# Nanobody design review: toxin RelE1

The target was toxin RelE1 from Pseudomonadota.

Target sequence: MHRVLFTERARADLDRLHAFLDAKSPRAAKRAVQRIIEGIDLLALFPRSGVIVKGDLRNAFIRFGHSRYVVRYKIDADTVLITRIWHGKEARK

Starting nanobody, numbered sequentially along the chain: QVQLQQSGGGLVQAGGSLRLSCAASGRTFSSRSFGWFRQAPGKEREFVGGIDWGGGSTTYADSVRGRFTISRDDAKATVYLQMNSLKPEDTAVYYCATTPLGGIYYSEAYYLIWGQGTQVTVSS

A model of the two together, with the target as the first chain:
């Protein structure tokens, strides 16, 4: 099983997504963040399951209701390094 | 999956000490970070402190800093909350929680798996 680590930017991304949803619905924000973290937890088990994007970078897609979130990551030895997280409507990260 | 079983807790007089335990089962304990939260009657659940994987980094809420200590024993897959100099305002149900993410998070939203809770009552 791989360990999961966030870059500083990925932490900020998750905090931003949480804050955006929290302003509208604290319950939905909590559920969305939990769904994203559940998807990331699965990457620790199946780190090569994401779609290769460029070089060593991969994207994983996490559904939440009618939306999806994209998690960009790479595999570094025994670590899954999460580099970016964004909402599907925010394409071009 | 990870499951968390809490133990410890109980009634203690002000100024006393108590140690809570949070035993993890299932997947690798060493790849997870842990947090302690508490909820007093009629109040929202609040962050008490956390410990990163590897045990090198801990963080505490201001209200407990210097009195509470979090440690982990990877061989026993257990996280501890040592509570010293207890005050009546520490009375609450205490929860341990875990996340696959590295680092320590203050918001309960970042923790996936929660222990069942244990009551701590501090009498004056």
């Amino acid at each position: 099983m791989h360990r999961v680590l966030f870059t500083e930017r990925a932490r900020a991304d998750l905090d931003r997504l949480h804050a955006f949803l929290d302003a509208k619905s604290p319950r939905a924000a909590k559920r969305a963040v939990q769904r994203i973290i559940e998807g990331i937890d699965l990457l620790a088990l199946f780190p090569r399951s994401g779609v290769i994007v460029k070089g060593d970078l991969r994207n994983a897609f996490i559904r939440f209701g009618h939306s999806r979130y994209v998690v960009r990551y790479k595999i570094d030895a025994d670590t899954v390094l999460i580099t970016r997280i964004w909402h599907g409507k925010e394409a071009r990260k | 999956q990870v499951q968390l079983q809490q133990s410890g807790g109980g009634l203690v007089q002000a100024g006393g000490s108590l140690r809570l335990s949070c035993a993890a089962s299932g997947r690798t304990f060493s790849s997870r970070s842990f947090g302690w939260f508490r909820q007093a009657p009629g109040k929202e659940r609040e962050f008490v402190g956390g410990i990163d994987w590897g045990g090198g980094s801990t963080t505490y809420a201001d209200s407990v800093r210097g009195r509470f200590t979090i440690s982990r024993d990877d061989a026993k897959a257990t996280v501890y909350l040592q509570m010293n100099s207890l005050k009546p305002e520490d009375t609450a149900v205490y929860y341990c929680a875990t996340t696959p993410l590295g680092g320590i998070y203050y918001s309960e939203a970042y923790y996936l798996i929660w222990g069942q809770g244990t009551q701590v009552t501090v009498s004056s």

All structures, and the effect of each replacement, were inferred from computational predictions rather than measured.

## CDR3 tyrosines and the target's helices

The first variant carried Y105D, replacing a CDR3 tyrosine that lay against the target's Arg11. The predicted effect was strongly negative, and the nanobody could no longer be placed reliably on the target. Although aspartate can pair with arginine, its short, charged side chain probably could not supply the broad surface of the ring.

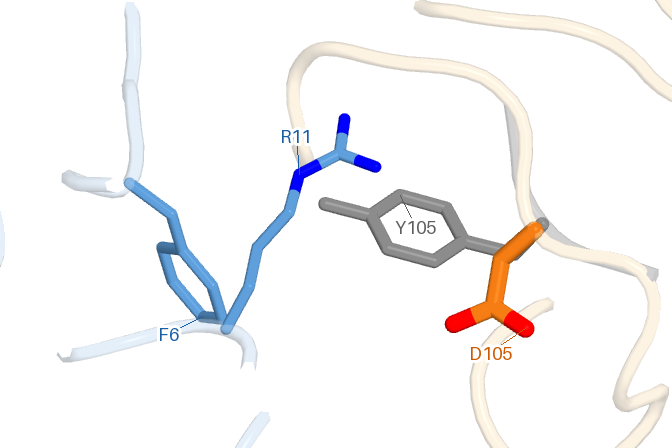
Y105D laid onto the earlier design's pose, with the old side chain in gray, the new one in orange, and target residues Phe6 and Arg11 in blue. Each close-up shows one of several predicted models, with close polar atoms joined by dashes; the description keeps to bonds found in a majority of the models.

Y110D replaced another CDR3 tyrosine, which touched the target's Leu14, Val33 and Ile37 and hydrogen-bonded to its Asp15. The result was a large predicted loss, again without a dependable model of the complex. Aspartate would put a negative charge beside both a hydrophobic patch and an acidic residue, a likely mismatch on both counts.

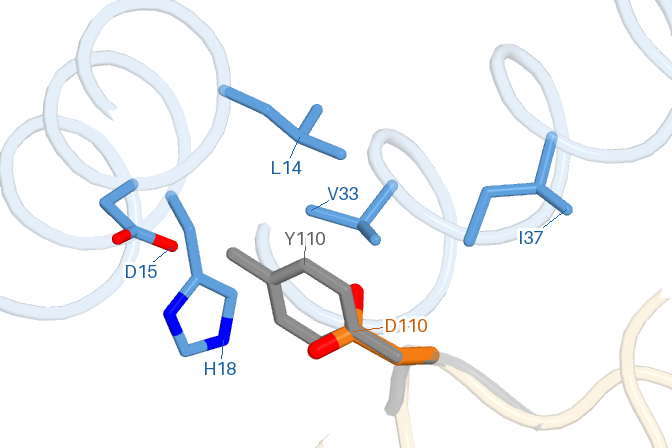
Y110D laid onto the earlier design's pose, with target residues Leu14, Asp15, His18, Val33 and Ile37.

## CDR3 beside the target's first strand and Arg11

G103E added a side chain to a CDR3 glycine that only grazed the target's Arg11. Predicted binding was essentially unchanged, so the starting sequence remained the working design. Glu103 lay against Arg11 and formed a salt bridge with it, while the binder's Pro100, Leu101 and Tyr110 gained contacts with the target's Phe6, Leu14 and His18, respectively. The binder's Trp53, however, left the target strand at Arg3, Val4 and Leu5. These changes may have offset one another.

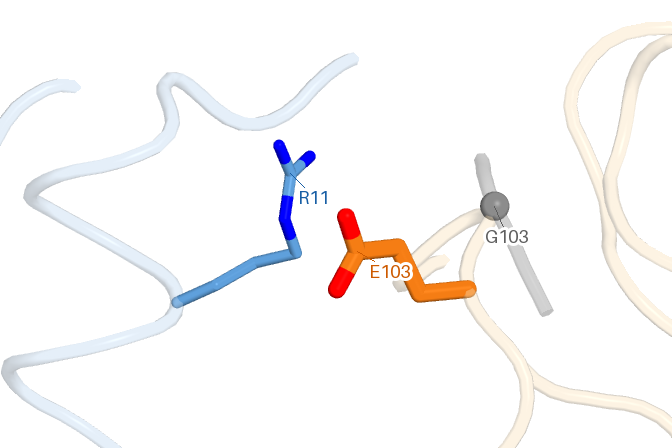
G103E beside the target's Arg11.

In G102M, methionine replaced the neighboring glycine, whose backbone hydrogen-bonded to the target's Val4 backbone and to its Arg11. This variant was expected to be a much weaker binder. Met102 touched the target's Leu5, but those hydrogen bonds disappeared, as did the contact between binder Trp53 and target Val4. Glycine probably allowed a close approach or backbone shape that methionine could not match.

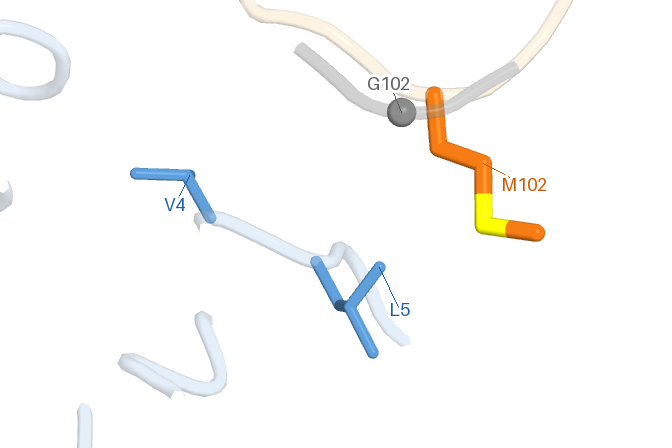
G102M with target residues Val4 and Leu5.

L101P changed the CDR3 leucine that rested on the target's Phe6 and Ile37. A large predicted loss followed, and no reliable binding arrangement emerged. Proline has less reach than leucine, restricts the backbone and removes an amide hydrogen, any of which could have unsettled the loop.

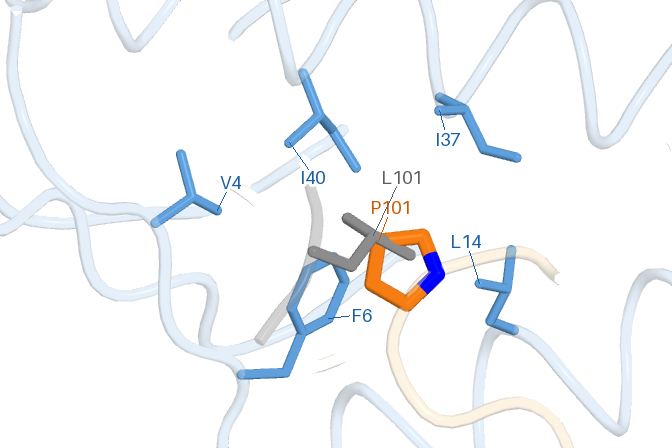
L101P among target residues Val4, Phe6, Leu14, Ile37 and Ile40.

G103I put isoleucine in place of the glycine that skimmed the target's Arg11. The predicted effect was positive, and this variant became the working design. Ile103 lay against Arg11. The binder's Leu101 gained a backbone hydrogen bond to that arginine and a contact with target Leu14, while binder Pro100 reached target Phe6. As with glutamate, the binder's Trp53 left the target strand. Since much of this rearrangement also occurred with G103E, the advantage may have come from the added hydrogen bond or from isoleucine's fit against the arginine.

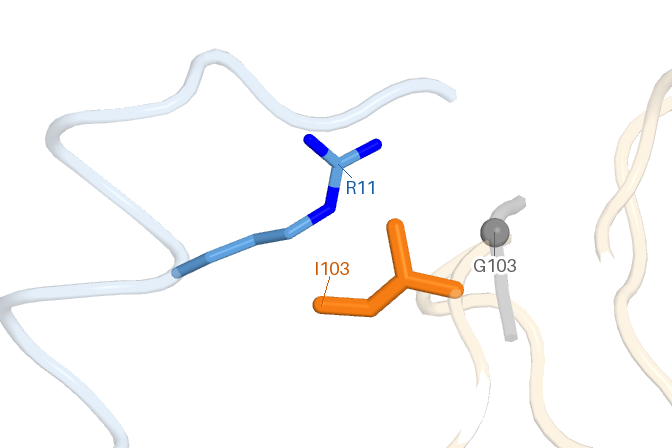
G103I beside the target's Arg11.

## CDR1 and the target's amino terminus

R27D reversed the charge of a CDR1 residue that touched the target's Met1. The predicted effect was neutral, and the replacement was not kept. Asp27 still touched Met1, suggesting that this contact depended little on charge or side-chain length.

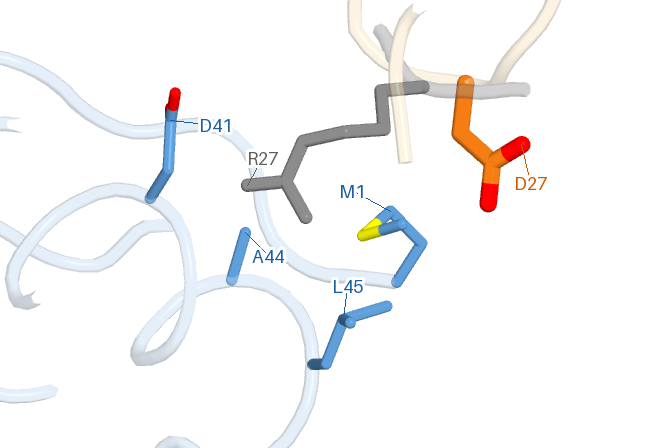
R27D with target residues Met1, Asp41, Ala44 and Leu45.

## CDR3 along the target helix from Lys30 to Asp41

A109L enlarged a CDR3 alanine that sat against the target's Lys30. The variant was expected to be a weaker binder than the working design. Leu109 reached the target's His18 and Val33 as well as Lys30, but the salt bridge between binder Glu108 and target Lys30 was lost. The extra bulk may have displaced a charge pair worth more than the new contacts.

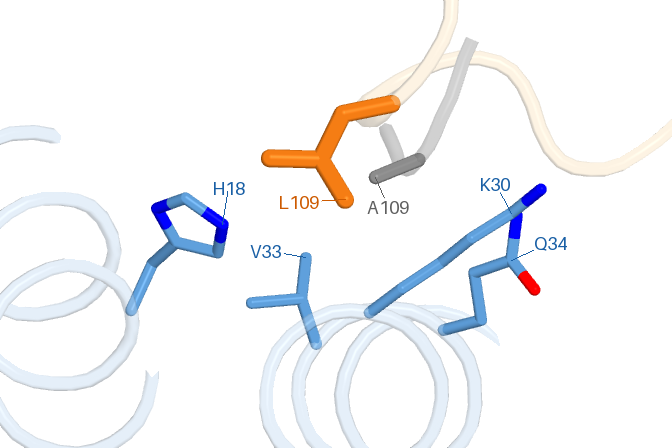
A109L with target residues His18, Lys30, Val33 and Gln34.

T99P altered a threonine near the start of CDR3 that made only glancing contact with the target's Ile37. Its predicted effect was strongly negative, leaving no trustworthy placement of the nanobody. So faint a contact does not explain the result; proline may instead have distorted the base of the loop.

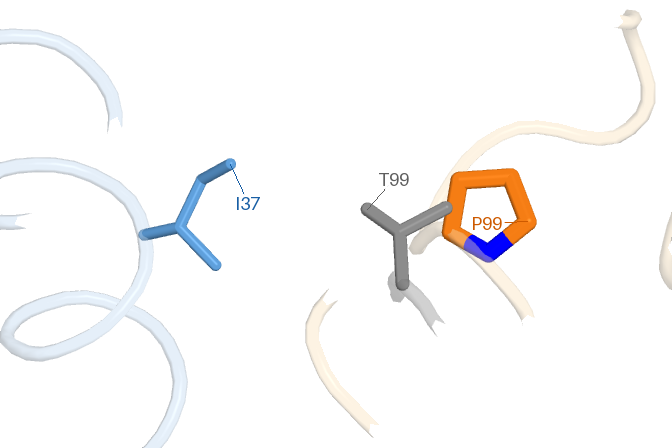
T99P near the target's Ile37.

P100V replaced the adjacent binder proline, which contacted the target's Phe6, Ile37 and Asp41. This brought a predicted loss. Val100 kept Phe6 and Asp41 and reached the target's Val4, but no longer touched Ile37. Although similar in size, valine lacks the ring that may have held the loop against the helix.

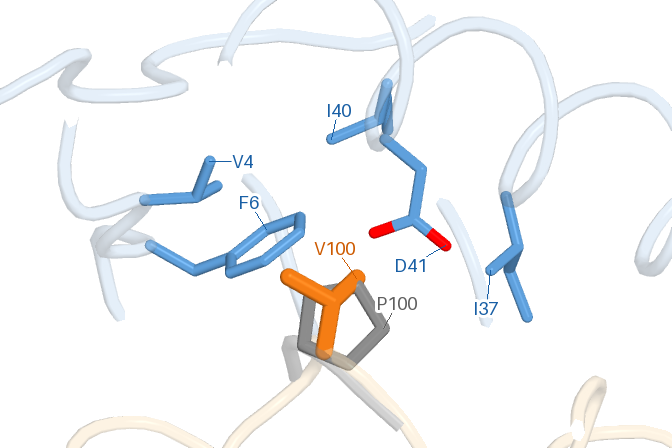
P100V among target residues Val4, Phe6, Ile37, Ile40 and Asp41.

P100F placed an aromatic ring at the same site, where proline met the target's Phe6, Ile37 and Asp41. Here the predicted loss was large, and the complex could not be modelled with confidence. Together with the valine result, this suggested a confined space between strand and helix, where added bulk compounded the cost of losing proline.

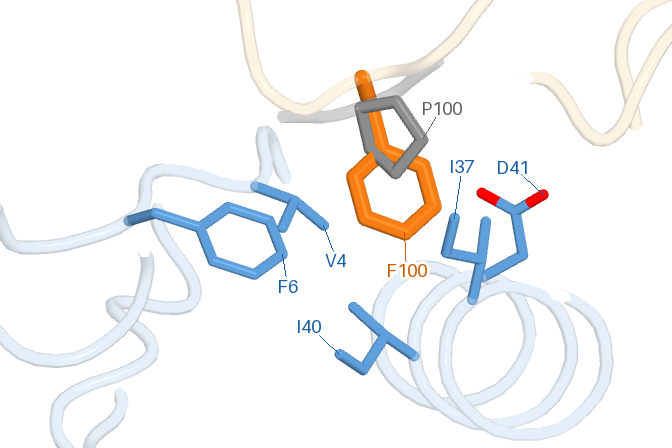
P100F among target residues Val4, Phe6, Ile37, Ile40 and Asp41.

## CDR3 along the target helix from Arg11 to His18

I103L exchanged the binder isoleucine lying against the target's Arg11 for its isomer. The predicted effect was negative. Leu103 still touched Arg11, so the contacts do not explain the difference. Isoleucine branches next to the backbone, unlike leucine, glutamate or glycine, and that shape may have mattered more than hydrophobicity alone.

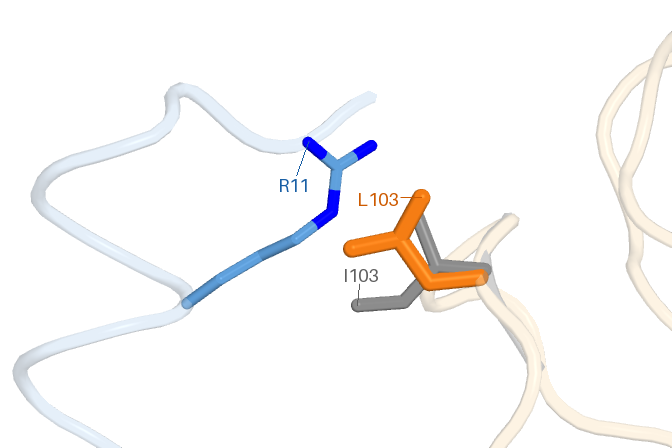
I103L beside the target's Arg11.

Y110I removed the tyrosine that, in the working design, touched the target's Leu14, His18 and Val33 and hydrogen-bonded to its Asp15. The variant was expected to be a far weaker binder. Ile110 touched only the target's Ile37, and the nanobody shifted. Binder Trp53 returned to the target strand and binder Leu101 regained Ile37, but Leu101 lost its hydrogen bond to target Arg11. The binder's Arg27 and Pro100 also left the target's Met1 and Phe6, respectively. With aspartate and isoleucine both disfavored, this site probably called for tyrosine's combination of reach, aromatic surface and hydroxyl group.

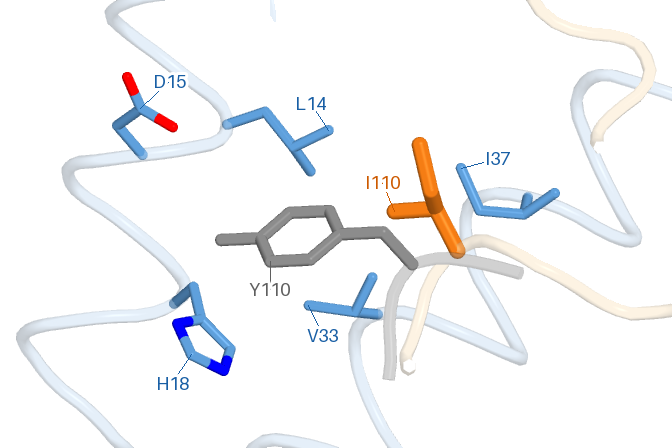
Y110I with target residues Leu14, Asp15, His18, Val33 and Ile37.

L101M replaced the leucine that now contacted the target's Phe6 and Leu14 and hydrogen-bonded through its backbone to target Arg11. There was no clear predicted gain or loss, and leucine stayed. Met101 preserved these interactions and also lay against Arg11, while binder Tyr110 regained target Ile37. A flexible hydrophobic side chain of similar size could apparently do the same job.

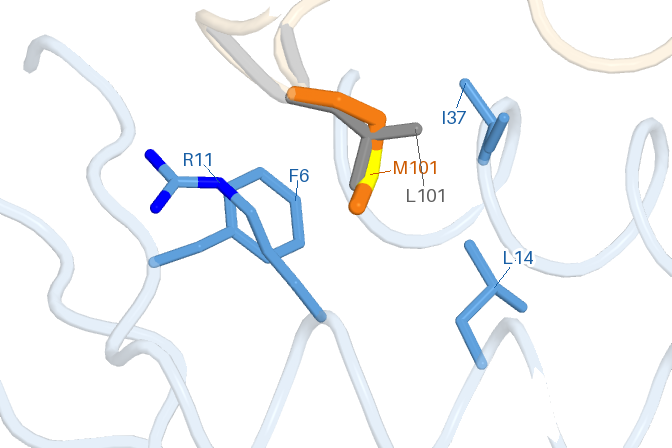
L101M with target residues Phe6, Arg11, Leu14 and Ile37.

L101N substituted a polar amide for that same leucine beside the target's Phe6, Arg11 and Leu14. The predicted effect was strongly negative, with no reliable bound structure. Asparagine is close to leucine in shape but costly to bury without hydrogen-bond partners. Set beside the methionine and proline results, this suggested a need for a nonpolar side chain with enough reach.

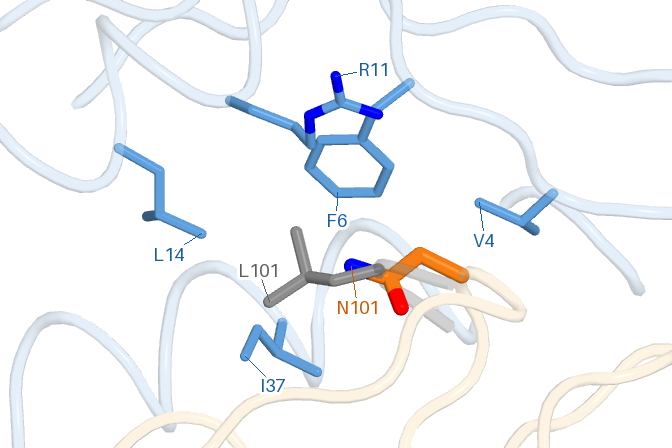
L101N among target residues Val4, Phe6, Arg11, Leu14 and Ile37.

Y105L changed a tyrosine that, in the working design, only brushed the target's Arg11 and Asp15. A large predicted loss resulted. Leu105 still grazed Arg11, but the salt bridge from binder Arg32 to target Asp41 disappeared, and the binder's Arg27 and Pro100 left the target's Met1 and Phe6. New contacts from the binder's Trp53, Leu101 and Ile103 to the target's Arg3, Ile37 and Phe6, respectively, evidently did not compensate. Since Y105D was also costly, the tyrosine may have supported the shape of CDR3 despite its light contact with the target.

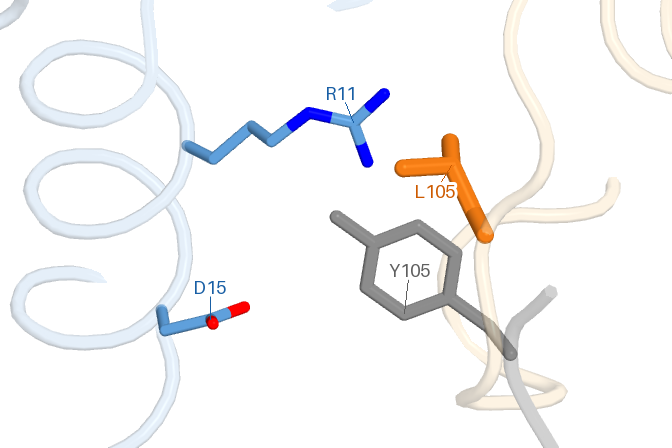
Y105L with target residues Arg11 and Asp15.

## CDR3 beside the target's Glu38

L112V shortened a CDR3 leucine that, in the working design, rested on the target's Glu38. It produced a predicted gain and was carried forward. Val112 contacted the target's Gln34, Ile37 and Glu38, and binder Tyr110 regained Ile37, restoring contacts that these positions had made in the starting design. The smaller side chain probably let this part of the loop settle more closely against the helix.

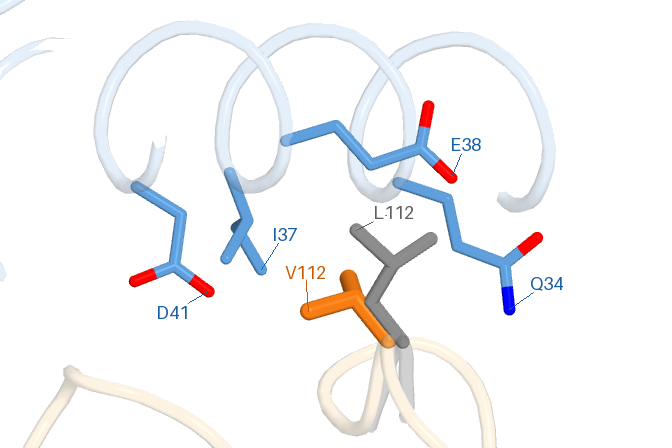
L112V with target residues Gln34, Ile37, Glu38 and Asp41.

## The interface as a whole

The best design overall was G103I/L112V, expected to be a much stronger binder than the starting nanobody, with a confidently predicted interface.

Final sequence: QVQLQQSGGGLVQAGGSLRLSCAASGRTFSSRSFGWFRQAPGKEREFVGGIDWGGGSTTYADSVRGRFTISRDDAKATVYLQMNSLKPEDTAVYYCATTPLGIIYYSEAYYVIWGQGTQVTVSS

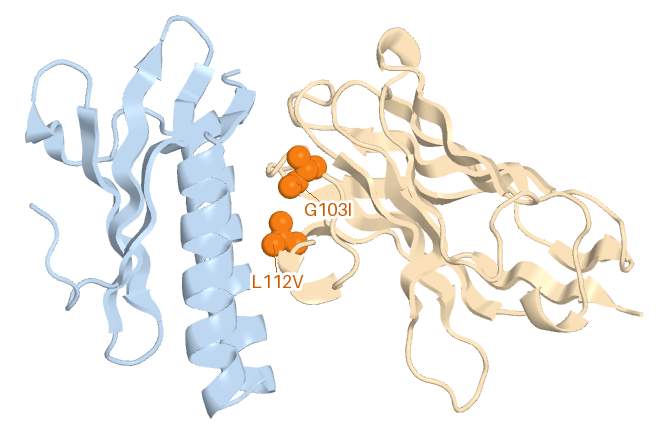
The final complex, with the target in pale blue, the binder in pale orange and the G103I/L112V side chains as orange spheres.

The predictions favored a binder whose CDR3 covered the target's hydrophobic Phe6, Leu14, Val33 and Ile37. That role fell mainly to proline at 100, leucine or methionine at 101, and tyrosine at 110, which also hydrogen-bonded to target Asp15. Hydrophobic side chains branched next to the backbone were preferred at 103, with isoleucine against target Arg11, and at 112, with valine against target Gln34, Ile37 and Glu38. Salt bridges from binder Arg32 to target Asp41 and from binder Glu108 to target Lys30 appeared worth preserving, though neither was tested alone.

The binder's Thr99, Gly102 and Tyr105 were best retained even though they made little direct contact in the final model, whereas position 27 tolerated a charge reversal. The predictions argued against proline at 99 or 101, added bulk at 100, 102 or 109, a polar side chain at 101, and giving up the aromatic ring at 105 or 110.